The target is an ATP-binding protein from Chloroflexota, possibly a single domain of it.

Target sequence: MPSDLQLLQLKYADALDELSEKRGSSLIVMSGLPGTGKSHLAHQLATSLDYIVIASDSVRKTLVRSPKYNANEHYRVFRACHTYVNELLDRRFGVIFDATNLNSHAINPLRRIANRRKSDFSIIRCVAPEQVIEARLMKRTEGQDDFESDADWQIYKMLKPNQKEIENCDYIVDSSTDTSWLINELKEKLGG

The site spans helices and adjoining loops, including target residues S56 to R60, Y69 to H82, A99 to P109 and I155 to K164. The binder is a 63-residue minibinder.

Starting binder sequence: DDEDEFERLFKKMKRLLKELMKEKGAKKVKPLIPPDSPPTYFFEINGVIYYWDPDDEKIKEFK

The predicted pose of the binder on its target:
């Protein structure tokens, strides 16, 4: 039986082979509520920086055939994410970790991994006006046979009070505006 | 190490959840999804929404 780590190694093998060049390793942690455009920004950055995106939602779908979202499953998924991010930084890849990351308890394990691997570490909080978020989340559930629940807006409302100030947040970005300034900033700071 | 703290918080949450279930006479909980930021979990027991607060290390009623 393949381990969780082995499943992730297989999942990302082709993507890693296509990365053009290994530079000093770096970990970018995305933070943001559902509907803030966090994942879209993460992919734009990955393309620009030649980084790999590790998204907790994608990892969950790889590790769990029928997700139930209970506490044991959450622990398993995030432990696997942490283990794989540690491996990628040890191999000197640039990594973007994409999850809501709403508080220090979500972020601190990742910060400690980057420190242990002597990797650069950045936190990008993605925000948007609530009206924009509501429109985006309602659009995702409107008139489709998609598998995503009509509760996406309800999930946002449950998560919003749990979002905390993040100590040493490096960037706060409004996804409803032009984000090219951030991409250029990070290319200069982290790119070669 | 970060593995110890992440695991410690998870184990404590699991113990407190088990105690809450016993107090409420429940054998199962209904997970509510915000899945992306462990150790923060939302769940429902007998129509009441609860969540794990890792800062206070307690399970609280969501209002």
């Amino acid at each position: 039986m393949p381990s969780d780590l082995q499943l992730l190694q297989l999942k990302y093998a082709d993507a890693l082979d296509e990365l053009s060049e290994k530079r000093g390793s770096s970990l970018i942690v995305m933070s943001g509520l559902p509907g803030t455009g966090k994942s879209h920004l993460a992919h734009q950055l990955a393309t620009s920086l030649d980084y790999i995106v590790i998204a907790s939602d994608s990892v969950r779908k790889t590790l769990v055939r029928s997700p139930k979202y209970n506490a044991n499953e959450h622990y398993r998924v995030f432990r696997a994410c942490h283990t794989y991010v540690n491996e990628l930084l040890d191999r000197r890849f640039g990594v973007i970790f994409d999850a809501t990351n709403l508080n220090s308890h979500a972020i601190n394990p990742l910060r400690r991994i980057a420190n242990r691997r002597k990797s650069d570490f950045s936190i990008i909080r993605c925000v948007a006006p609530e009206q924009v978020i509501e429109a985006r989340l309602m659009k995702r559930t409107e008139g489709q046979d998609d598998f995503e629940s009509d509760a996406d807006w309800q999930i946002y409302k449950m998560l919003k009070p749990n979002q905390k100030e993040i100590e040493n947040c490096d960037y706060i970005v409004d996804s409803s505006t032009d984000t090219s300034w951030l991409i250029n900033e990070l290319k200069e700071k982290l790119g070669g | 190490d970060d593995e110890d703290e992440f695991e410690r918080l998870f184990k404590k949450m699991k113990r407190l959840l088990k105690e809450l279930m016993k107090e409420k006479g429940a054998k199962k909980v209904k997970p509510l999804i915000p899945p992306d930021s462990p150790p923060t979990y939302f769940f429902e027991i007998n129509g009441v929404i609860y969540y794990w607060d890792p800062d206070d290390e307690k399970i609280k009623e969501f209002k």

All structures and outcomes here are computed rather than measured, so they may not reflect real binding.

## Variant 1: S37A and F62K

Would swapping the starting design for the S37A, F62K variant improve predicted binding? No, it is a setback.

Binder loop residue S37 hydrogen-bonds to target T100 and the backbone of N101 and L102. Alanine lacks the hydroxyl and only grazes T100. Near the binder's C-terminus, lysine keeps phenylalanine's contact with target M158. The lost bonds are a plausible cost, but either edit could be responsible.

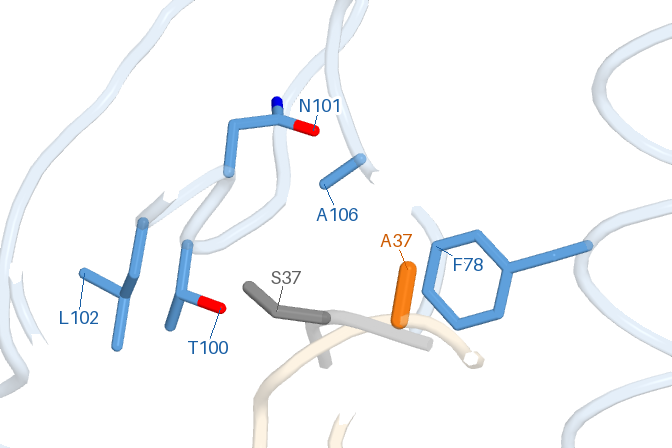
S37A near target T100, N101 and L102, with the old side chain gray, the new one orange and target residues blue. Throughout, dashed lines are the polar contacts of just the one model drawn; only those that persist from model to model count as bonds in the text.

## Variant 2: E3P and P38K

Do E3P and P38K weaken or strengthen binding? They weaken it sharply in the prediction.

Binder loop residues E3 and P38 supply, respectively, a backbone hydrogen bond to target R79 and packing against target H74 and F78. The variant has no reliable placement, so new contacts are unknown. Moving proline in or out changes backbone freedom, which may unsettle either loop.

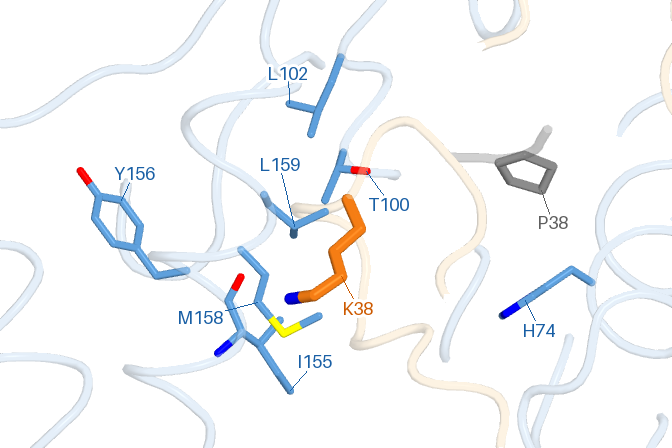
P38K overlaid on the earlier design's pose, near target H74, T100 and L102.

## Variant 3: F6W

How does predicted affinity change with F6W? It holds steady.

F6, in the binder's first helix, rests against target Y75, R79 and H82. Tryptophan keeps these, reaches target F78 and P109, and hydrogen-bonds to the H105 backbone. The larger ring fits, but its extra contacts bring no clear gain, and F6 stays.

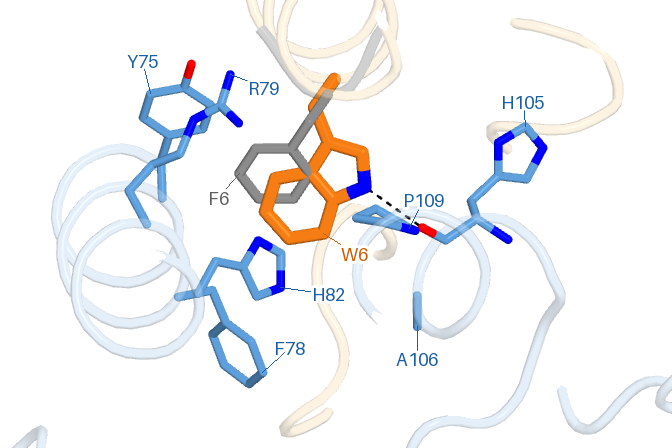
F6W among target Y75, F78, R79, H82, H105 and P109.

## Variant 4: D2M and M13Y

What is the expected outcome of D2M with M13Y? Probably much diminished binding.

D2, in the binder's opening loop, lies against target P109 and R112, while M13 in the first helix just brushes target A71. The model cannot place the variant confidently. Losing an acid near arginine or crowding the helix with tyrosine might matter, but no contacts are available to decide.

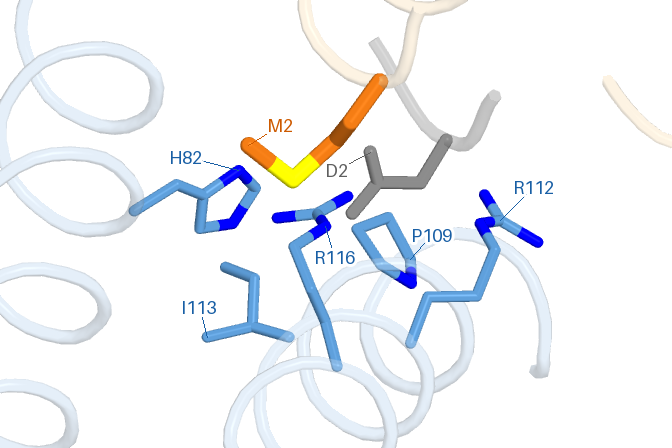
D2M near target P109, R112 and R116.

## Variant 5: F62V

If we introduce F62V, should we expect the binder to improve? No, expect a decline.

Binder F62 leans on target M158, whereas valine makes no lasting target contact. Binder I33 also loses target I155. This single edit suggests that valine is too short to replace a ring lying against methionine.

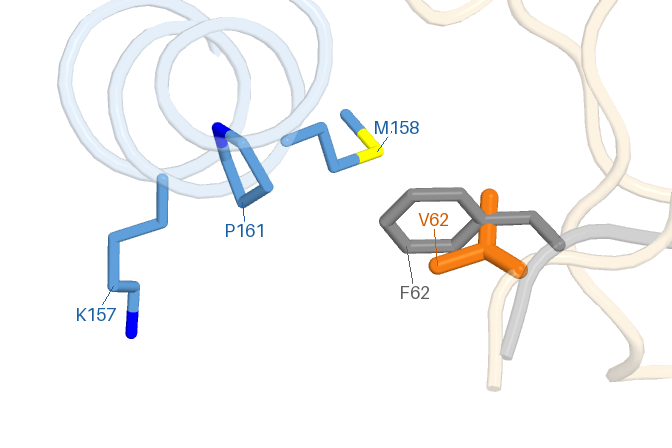
F62V near target K157, M158 and P161.

## Variant 6: E7V and F10W

Would the E7V, F10W variant improve on the best design so far? No, the model predicts a setback.

Both positions lie in the binder's first helix. E7 skims target Y75 and R79, and valine skims only Y75. F10 packs against target A71, N72 and Y75, and tryptophan loses N72. The lost charge or the bulkier ring could be the cost.

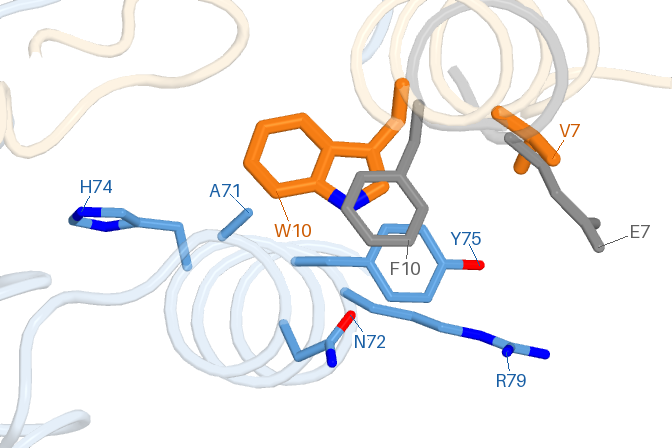
E7V and F10W beside target A71, N72, Y75 and R79.

## Variant 7: P35H and D36N

Do P35H and D36N weaken or strengthen binding? They are predicted to strengthen it.

In the binder's long loop, P35 touches target H74. D36 hydrogen-bonds to target S56 and contacts A99 and T100, but sits near the like-charged D57. The new histidine instead packs against and hydrogen-bonds to D57, while N36 bonds through its backbone to H74. Replacing repulsion with a polar partner plausibly helps, though the edits are not separated. Both are carried forward.

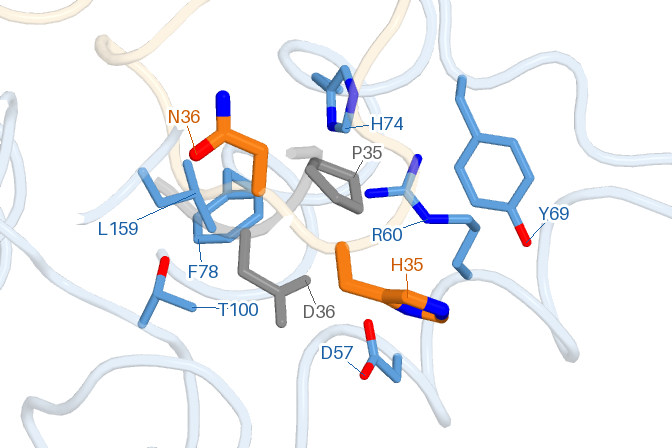
P35H and D36N near target D57, H74 and T100.

## Variant 8: H35V and D55E

How does predicted affinity respond to H35V and D55E? It falls.

Valine gives up binder H35's hydrogen bond to target D57, leaving only glancing contacts. In another binder loop, D55 hydrogen-bonds to target H105, while the longer glutamate merely rests against it. Either lost bond could explain the decline.

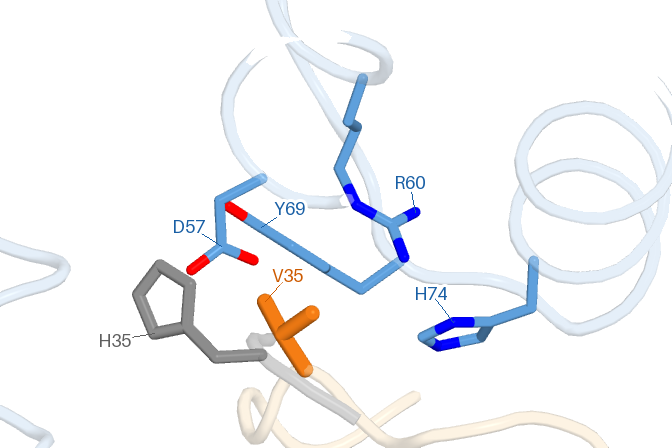
H35V near target D57, R60, Y69 and H74.

## Variant 9: F42W and I49L

What binding outcome is expected from F42W with I49L? Probably no change.

These positions sit on the binder's first and second strands. Tryptophan keeps F42's contact with target M158 and trades N162 for L159. Leucine touches M158 just as I49 does. This greasy patch seems to tolerate similar hydrophobic side chains, and neither edit is kept.

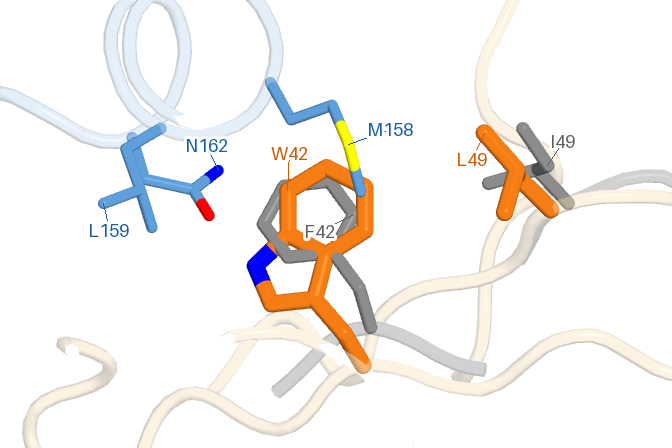
F42W and I49L beside target M158, L159 and N162.

## Variant 10: E7D and P39M

Should we expect E7D and P39M to improve the binder? Yes, improvement is expected.

On the binder's helix, E7 simply touches target Y75. The shorter aspartate adds a hydrogen bond to it and a salt bridge with target R79. In the binder loop, methionine retains P39's packing on target H105 and A106 and adds a backbone hydrogen bond to N103, perhaps because it has the amide hydrogen proline lacks. Either edit may help, and both are kept.

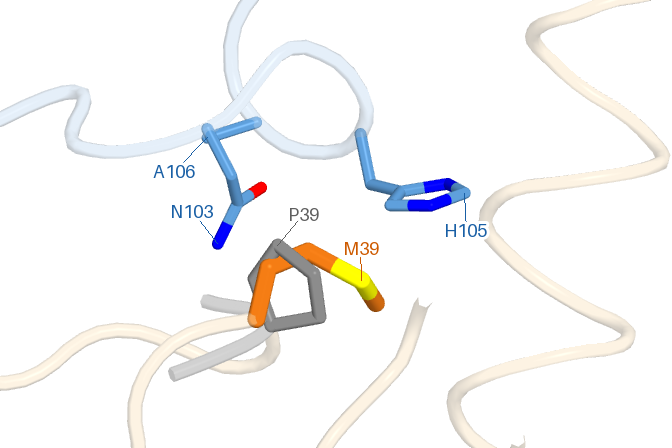
P39M beside target N103, H105 and A106.

## Variant 11: I33V and P54D

Would adopting I33V and P54D improve predicted binding? No, it is a large setback.

Binder loop residue I33 packs against target I155, M158 and L159, but the smaller valine only grazes I155 and Y69. In another loop, aspartate keeps P54's contact with target H105 and adds hydrogen bonds to N103 and H105. These apparently cannot offset lost hydrophobic packing, lost proline rigidity, or both.

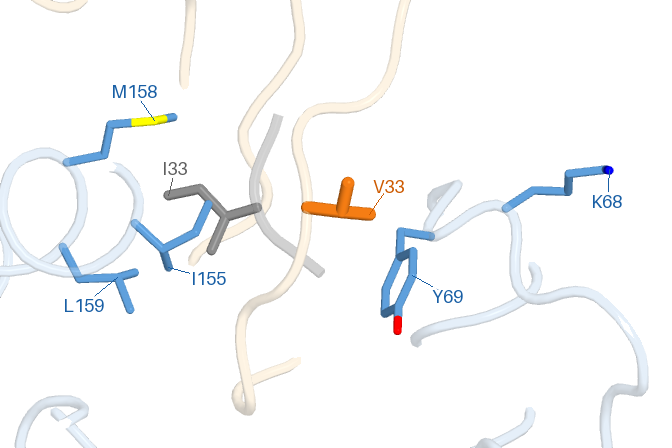
I33V near target Y69, I155, M158 and L159.

## Variant 12: D2N and P34E

Do D2N and P34E weaken or strengthen binding? Neither, as the prediction stays level.

Binder D2 now has no persistent target contact, whereas asparagine touches and hydrogen-bonds to target R112. In the long loop, glutamate lies against target Y69 as P34 does. The added bond yields no net benefit, and neither edit is retained.

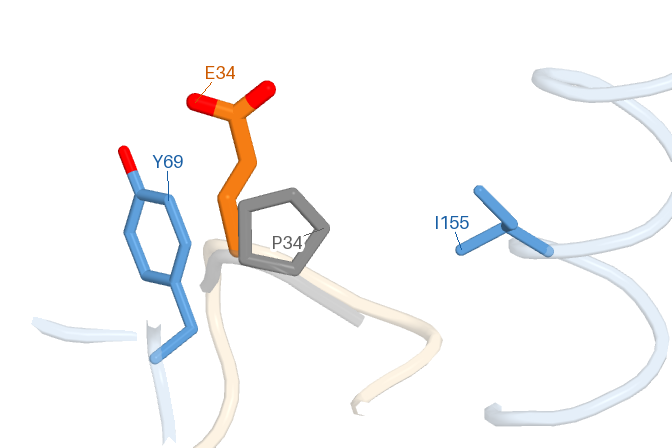
P34E near target Y69 and I155.

## Variant 13: D1E and K14I

What happens to predicted affinity with D1E and K14I? It falls.

Neither acid at the binder's N-terminus holds onto the target. Binder helix residue K14 hydrogen-bonds to target N72, while isoleucine can only pack against A71 and N72. Losing that polar partner is the likelier cause, although K14I is not tested alone.

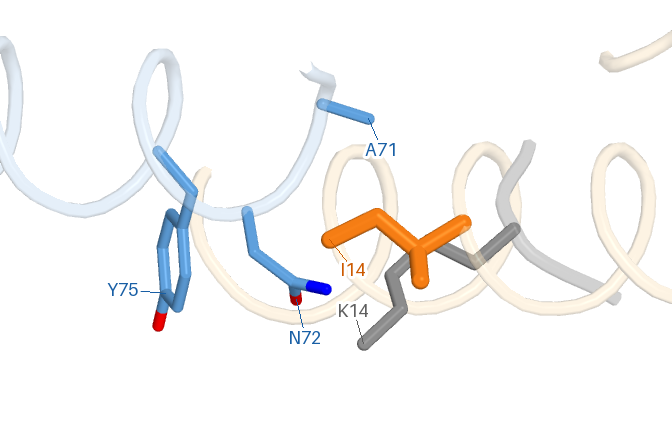
K14I beside target A71, N72 and Y75.

## Variant 14: Y41F

What is the expected outcome of Y41F? Probably improved binding.

On the binder's first strand, Y41 contacts target N70, A71 and H74. Phenylalanine keeps A71 and H74. Nearby, binder H35 gains a backbone hydrogen bond to target R60, and binder N36 bonds to target S56. Removing the hydroxyl may let the loop settle better while preserving ring packing. Y41F is carried forward.

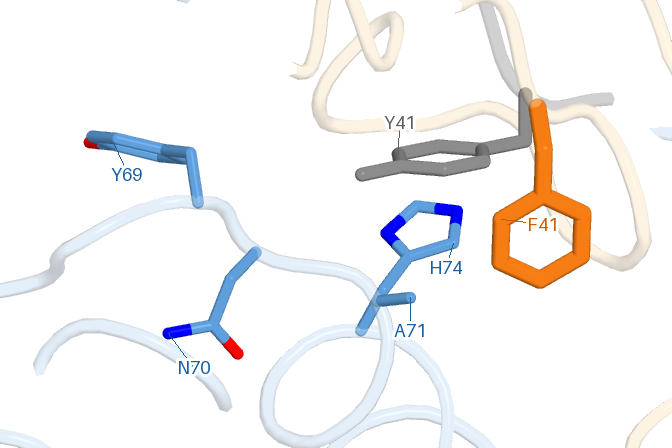
Y41F beside target Y69, N70, A71 and H74.

## Variant 15: D7L and F41V

If we introduce D7L and F41V, should the binder improve? No, expect a steep decline.

Leucine on the binder's helix still touches target Y75 but cannot make D7's hydrogen bond. Valine on the strand loses F41's packing against target A71 and H74. Both losses are plausible causes.

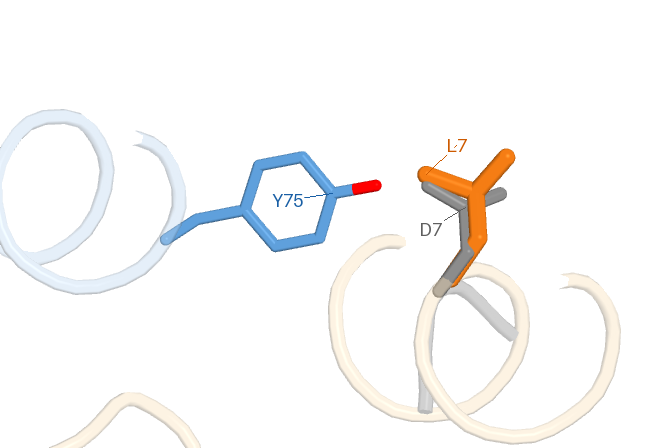
D7L beside target Y75.

## Variant 16: D55N and F62K

Would the D55N, F62K variant improve on the best design so far? No, a major setback is predicted.

Asparagine preserves binder D55's hydrogen bond to target H105 but removes its charge. Lysine keeps binder F62's contact with target M158 but loses P161. Every replacement of F62 accompanies a decline, which suggests the ring matters, though D55N may contribute.

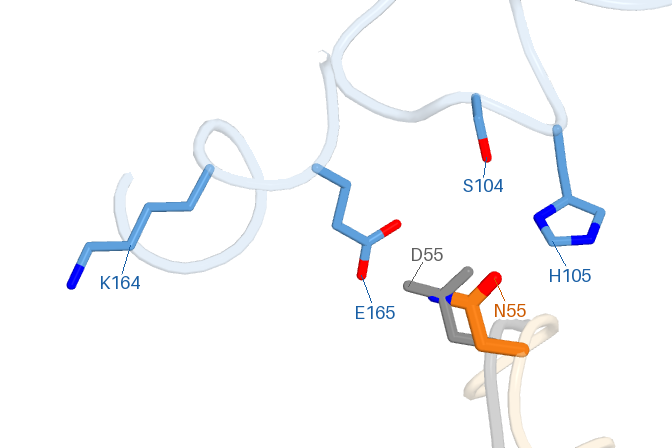
D55N near target S104, H105 and K164.

## The resulting design

The best design overall is variant 14, carrying E7D, P35H, D36N, P39M and Y41F. Its predicted binding is far better than the starting design's, and its interface is modelled with confidence.

Final binder sequence: DDEDEFDRLFKKMKRLLKELMKEKGAKKVKPLIPHNSPMTFFFEINGVIYYWDPDDEKIKEFK

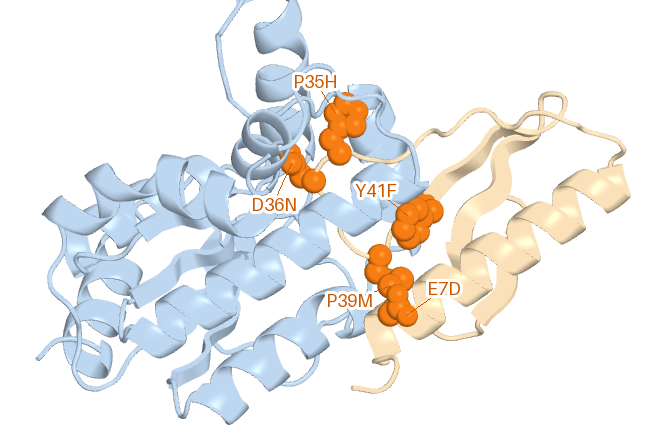
The final complex, with the target pale blue, the binder pale orange and side chains changed from the start as orange spheres.

## What this target wants

The predictions favor aromatic rings at binder positions 6 and 10 around target Y75, at 41 against target A71 and H74, and at 42 and 62 against target M158. Phenylalanine serves at each, and tryptophan offers no gain where tried. The clearest evidence, from single edits, favors phenylalanine over tyrosine at 41 and over valine at 62.

They also favor a polar binder loop, with H35, N36 and S37 facing target S56, D57, R60, T100 and D150, flanked by nonpolar I33, P38 and M39. Elsewhere, binder D7, K14 and D55 hydrogen-bond to target Y75, N72 and H105, respectively. These preferences are less certain because they rest on paired edits.

The predictions argue against placing an acid beside target D57, shrinking hydrophobic anchors to valine, replacing the prolines at binder positions 38 and 54 with charged residues, or trading hydrogen-bonding side chains for greasy ones. Extra contacts alone do not ensure better predicted binding.